# An antibody Fv against a DUF4180 domain-containing protein

The binder covered a mostly helical surface of a DUF4180 domain-containing protein from Bacillota. Acidic side chains lay there beside exposed valine, methionine and tyrosine, with a lysine and a few loop residues completing the site.

Target sequence: MNYRVVNKNNVKYIEFASEAWKLSSEQDVVDCISICMEKDIYTIIFPSKVLSEDFFNLKTRLAGMALQKFINYHVKVAVIIEDEEQYNDRFKEMIMEANKGNNFRTFKNIQEAEIWISKL

Starting Fv: VH: QITLKESGPTLVKPTQTLTLTCTFSGFSLSKSRVYISWIRQPPGKALEWLASIYWNGKKVNNPSLKSRLTVTKDTSKNQVVLTMTNMDPVDTATYYCARFPLLIQLLGPEVVWGQGTLVTVSS VL: DIQMTQSPSSLSTSVGDRVTITCRASQGIYKYLAWYQQKPGKAPKLLIYAADNLQSGVASRFSGSGSGTDFTFTISSLQPEDVATYFCQQLFSPYLTFGQGTKLEIK

Residues are numbered sequentially along each chain, without an antibody numbering scheme. All structures and effects on binding came from computation, and none was measured in an experiment. Each variant was compared with the baseline, meaning the best design up to that point.

## CDR-H3 and the light-chain aromatics

Heavy-chain Gln105Glu replaced a CDR-H3 amide that hydrogen-bonded to target Gln27. Per the model, binding fell sharply relative to the starting design. No reliable complex was obtained, so the new contacts were unknown. The added negative charge may have been unwelcome near target Glu26 and Asp31.

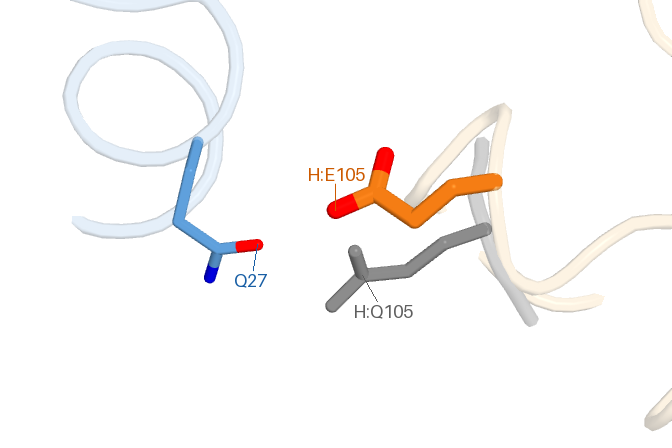
Heavy-chain Gln105Glu beside target Gln27, with the old side chain in gray, the new one in orange and the target in blue. Dashes in these pictures mark polar contacts in a single prediction; the text counts only contacts that most of the models share.

The next variant combined heavy-chain Leu102Phe with light-chain Tyr30Asp+Phe92Val. Leu102 had rested against target Val30 and Tyr73, Tyr30 against target Met65, and Phe92 against target Met65, Gln68 and Lys69. The computed outcome was strongly negative for binding. The Fv could not be placed with confidence, and with three packing residues altered together, no single replacement could be blamed.

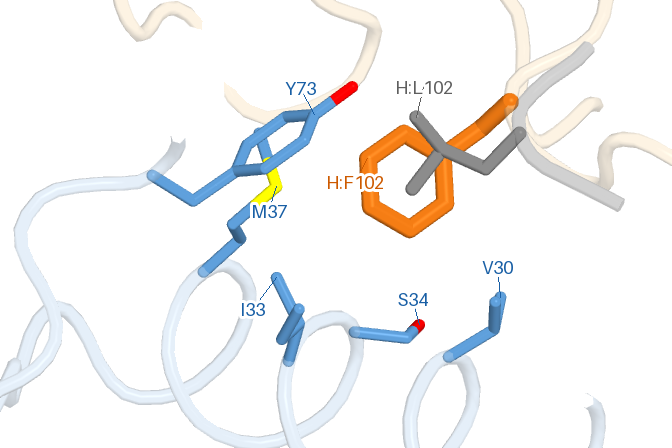
Heavy-chain Leu102Phe among target Val30, Ile33, Ser34, Met37 and Tyr73.

Light-chain Tyr30Ile changed a CDR-L1 tyrosine that lay against target Met65 and hydrogen-bonded to its backbone. The model indicated a much weaker interface, with no dependable binding geometry. Isoleucine has neither a flat ring nor a hydroxyl, so hydrophobicity alone was probably insufficient here.

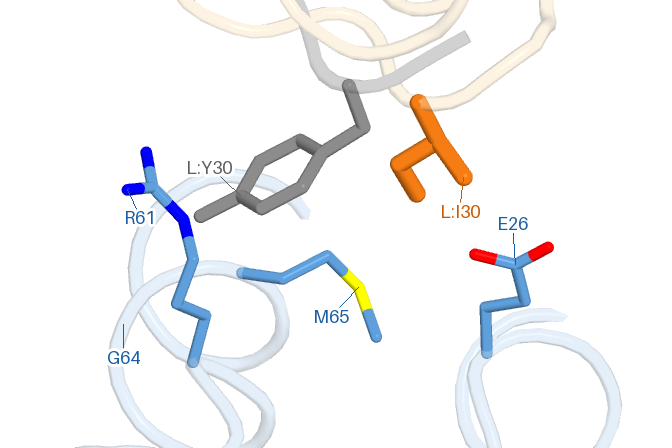
Light-chain Tyr30Ile with target Glu26, Arg61, Gly64 and Met65.

## CDR-H1 and the acidic helix

Heavy-chain Arg33Asn replaced a CDR-H1 arginine that formed salt bridges with target Asp31 and Glu38 and leaned on target Ser34. Predicted affinity declined. Asparagine only grazed Ser34 and was presumably too short to reach either carboxylate. New contacts from heavy-chain Lys58 to target Asp40 and from heavy-chain Leu102 to target Ser34 did not make up the difference.

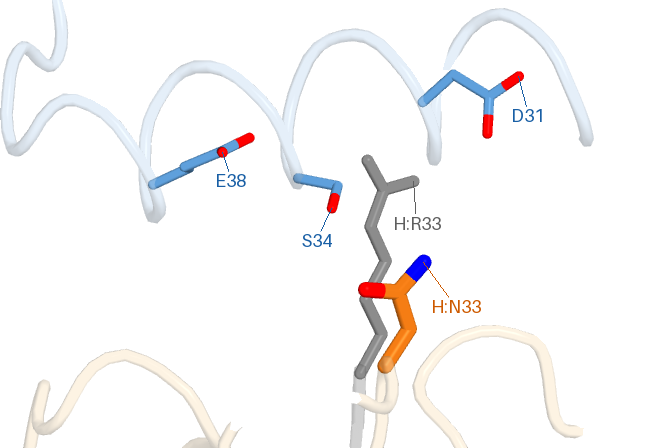
Heavy-chain Arg33Asn facing target Asp31, Ser34 and Glu38.

Heavy-chain Arg33Ser came together with light-chain Tyr30Phe+Tyr32Phe. Besides the salt-bridging arginine, this changed two tyrosines that hydrogen-bonded to the target, at the Met65 backbone and Glu26 respectively. The modelled association deteriorated greatly, and no trustworthy structure emerged. Losing several polar groups at once was a plausible cause, although their shares could not be separated.

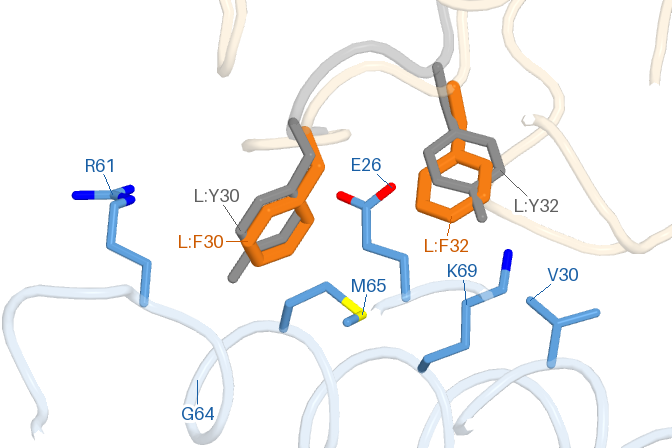
Light-chain Tyr30Phe+Tyr32Phe with target Glu26, Val30, Arg61, Met65 and Lys69.

Heavy-chain Arg33His put an imidazole in place of the group bridging target Asp31 and Glu38. Edited this way, the Fv was expected to bind less strongly. Histidine hydrogen-bonded to Glu38, as heavy-chain Trp55 now did, while light-chain Phe92 traded target Met65 for Asn72. Shorter than arginine and mostly neutral, histidine left Asp31 unengaged, which probably contributed to the loss.

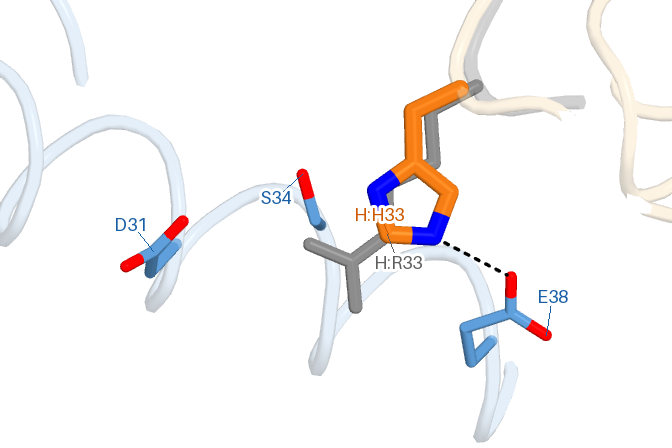
Heavy-chain Arg33His near target Asp31, Ser34 and Glu38.

## The CDR-L3 edge

Light-chain Tyr95Glu replaced a residue that hydrogen-bonded to His74 in a target loop. Per the model, binding stayed about level, and the starting design remained the baseline. Glutamate found no lasting partner on the target, suggesting that the original hydrogen bond had contributed little.

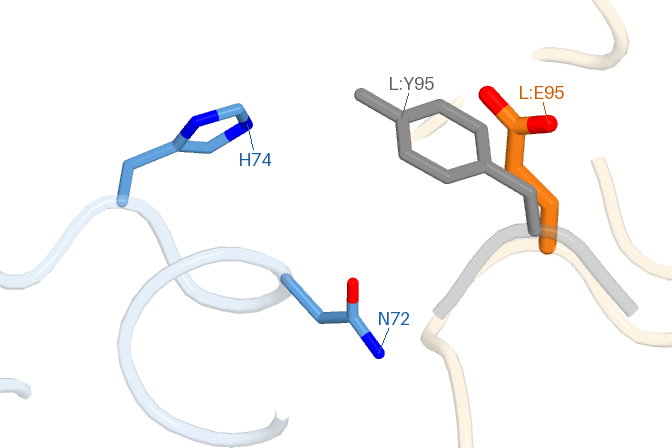
Light-chain Tyr95Glu beside target Asn72 and His74.

## CDR-H1, CDR-H2 and CDR-L1 along the helix

Heavy-chain Arg33Gln exchanged the arginine paired with target Asp31 and Glu38 for a neutral amide. The computed outcome was positive for binding, and this variant became the baseline. Glutamine hydrogen-bonded to target Gln27, Asp31 and Ser34 and sat against Val30. One methylene longer than asparagine, it apparently reached enough polar partners to offset the missing salt bridges.

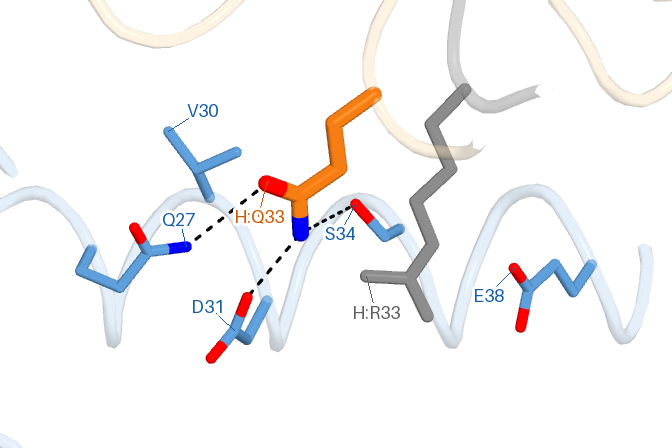
Heavy-chain Arg33Gln with target Gln27, Val30, Asp31, Ser34 and Glu38.

On that baseline, heavy-chain Gln33Arg+Asn56Thr was combined with light-chain Tyr32Trp. Gln33 had held the network just described, Asn56 in CDR-H2 had touched target Met37 and hydrogen-bonded to its backbone, and Tyr32 had contacted target Glu26 and Lys69. The model indicated a stronger interface, and all three replacements were carried forward.

Heavy-chain Arg33 recovered both salt bridges, and Thr56 lay against target Met37 and Glu38 without the backbone hydrogen bond. Light-chain Trp32 covered target Val30 and Lys69, and heavy-chain Leu102 regained target Tyr73. Since arginine alone had fared worse than glutamine, the gain probably came from packing by the threonine, the tryptophan or both.

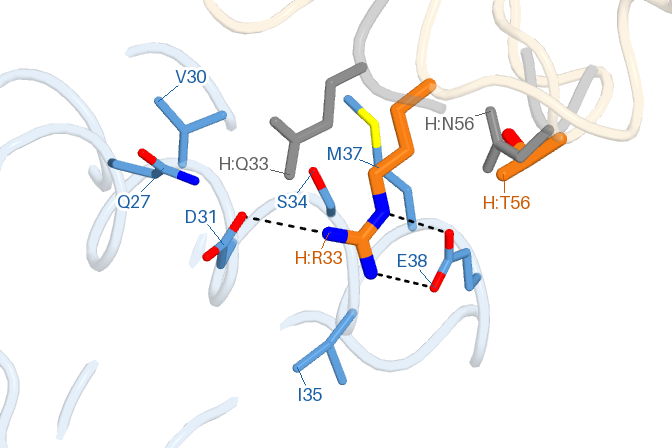
Heavy-chain Gln33Arg+Asn56Thr along target Gln27, Asp31, Ser34, Met37 and Glu38.

Heavy-chain Tyr54Ile removed a CDR-H2 ring that rested on target Met37 and Tyr73. Predicted affinity declined steeply, and the complex was too uncertain to show contacts. A short, branched side chain was probably a poor substitute for a broad aromatic face.

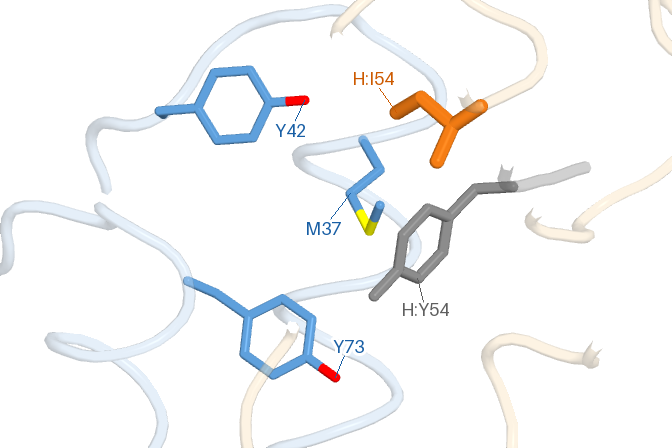
Heavy-chain Tyr54Ile near target Met37, Tyr42 and Tyr73.

Heavy-chain Arg33Gly took away the side chain that engaged target Asp31, Ser34 and Glu38. The modelled association deteriorated markedly. Glycine kept no persistent contact with the target, and it may also have loosened the loop.

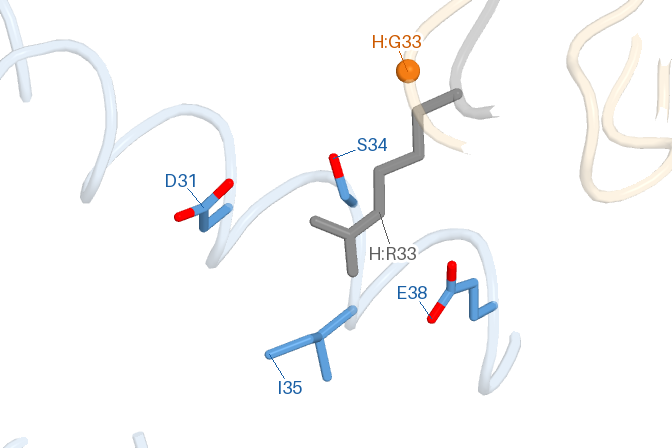
Heavy-chain Arg33Gly opposite target Asp31, Ser34, Ile35 and Glu38.

Heavy-chain Arg33Leu substituted a hydrocarbon for the same salt-bridging arginine. This Fv was expected to bind far less strongly than the baseline. Leucine merely brushed target Ser34, and light-chain Phe92 lost contact with target Met65. Bulk without hydrogen-bonding groups seemed ill suited to this acidic patch.

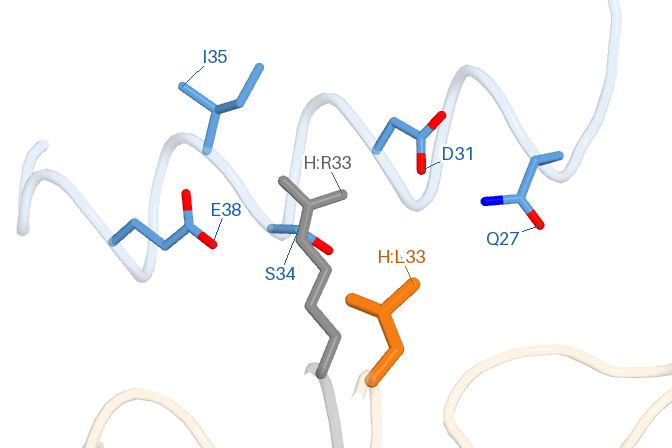
Heavy-chain Arg33Leu with target Gln27, Asp31, Ser34, Ile35 and Glu38.

## The CDR3 loops and the methionine patches

Light-chain Phe92Ile changed the CDR-L3 residue whose ring spanned target Met65, Gln68 and Lys69 and whose backbone hydrogen-bonded to that lysine. Per the model, binding dropped far below the baseline. Isoleucine still touched Gln68 and Lys69 but lost Met65 and the hydrogen bond. Nearby, the light-chain Leu91 backbone took up target Lys69, light-chain Ser93 met target Asn72, and light-chain Tyr95 released target His74. The smaller, branched side chain probably covered less of the helix and shifted the loop.

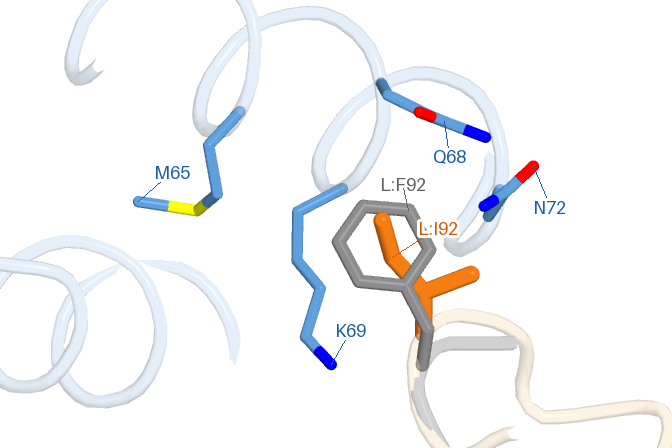
Light-chain Phe92Ile against target Met65, Gln68, Lys69 and Asn72.

Heavy-chain Gln105Glu recurred on the current baseline, where the glutamine hydrogen-bonded to target Glu26. The computed outcome was negative for binding. Glutamate made only glancing contact with target Gln27. It cannot ordinarily donate a hydrogen bond to a carboxylate, and charge repulsion would fit the losses on both baselines.

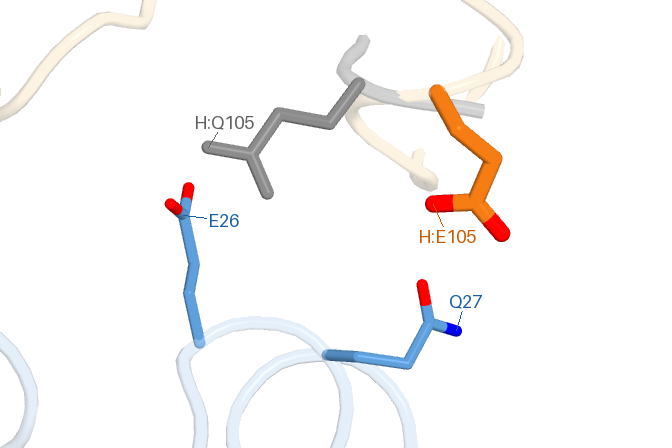
Heavy-chain Gln105Glu beside target Glu26 and Gln27.

Heavy-chain Tyr54Met put a flexible thioether where the ring had met target Met37 and Tyr73. The model indicated a greatly weakened interface. Methionine retained only the Met37 contact. Together with the isoleucine result, this suggested that the site depended on the size and rigid shape of tyrosine.

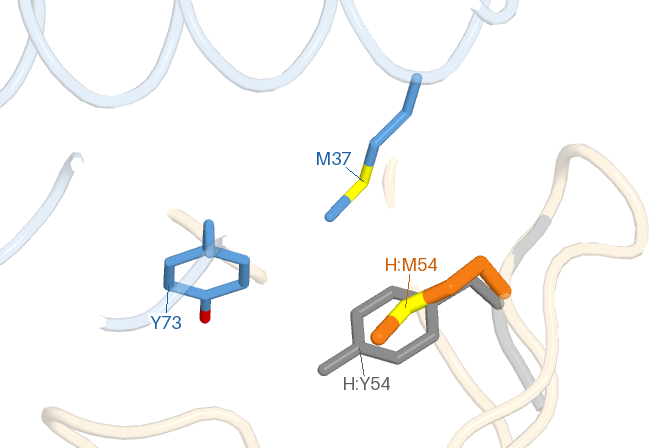
Heavy-chain Tyr54Met with target Met37 and Tyr73.

Heavy-chain Pro109Asn altered a CDR-H3 residue that had no sustained contact with the target. Predicted affinity improved, and the replacement was kept. Asparagine made no sustained contact either, so its contacts did not explain the gain. Removing the backbone constraint of proline may have let the loop settle differently.

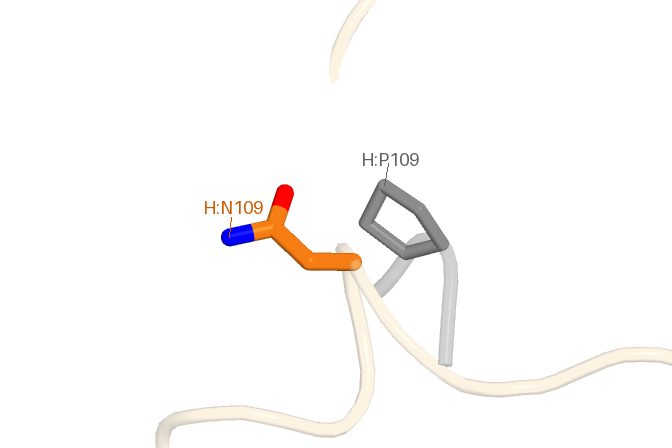
Heavy-chain Pro109Asn, with no target residue near enough to be drawn.

## The whole interface

The best design carried heavy-chain Asn56Thr+Pro109Asn and light-chain Tyr32Trp. It was predicted to bind far better than the starting Fv, and its interface was modelled with confidence.

Final Fv: VH: QITLKESGPTLVKPTQTLTLTCTFSGFSLSKSRVYISWIRQPPGKALEWLASIYWTGKKVNNPSLKSRLTVTKDTSKNQVVLTMTNMDPVDTATYYCARFPLLIQLLGNEVVWGQGTLVTVSS VL: DIQMTQSPSSLSTSVGDRVTITCRASQGIYKWLAWYQQKPGKAPKLLIYAADNLQSGVASRFSGSGSGTDFTFTISSLQPEDVATYFCQQLFSPYLTFGQGTKLEIK

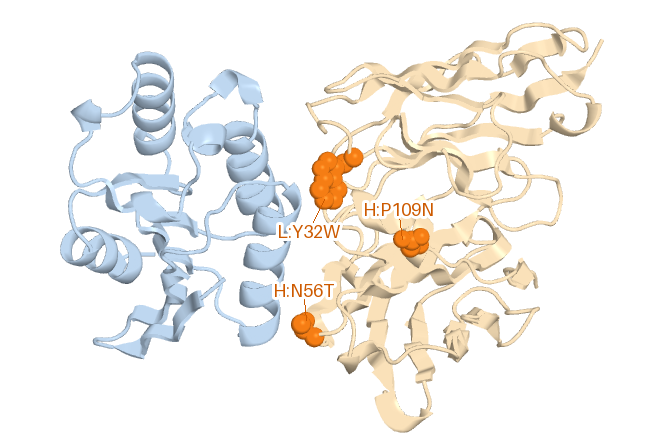
The final complex, with the target in pale blue, the binder in pale orange and side chains that differ from the start as orange spheres.

The predictions favored a long, polar side chain at heavy-chain position 33 that could reach target Asp31. Arginine served in the best design, and glutamine outdid it in the starting context. They also favored keeping aromatic rings against the target's methionines, with heavy-chain Tyr54 on Met37 and light-chain Tyr30 and Phe92 on Met65. Heavy-chain Trp55, Leu102 and Leu103 and light-chain Pro94 supplied further packing, though none was varied alone.

Heavy-chain Thr56 and light-chain Trp32 were favored as a pair, with the tryptophan finally covering target Glu26, Val30 and Lys69 and hydrogen-bonding to Glu26. Asparagine was preferred to proline at heavy-chain position 109, outside the contact surface, and light-chain position 95 tolerated glutamate. The predictions argued against short or nonpolar residues at heavy-chain position 33, aliphatic substitutes for the three rings on the methionines, and a negative charge at heavy-chain position 105.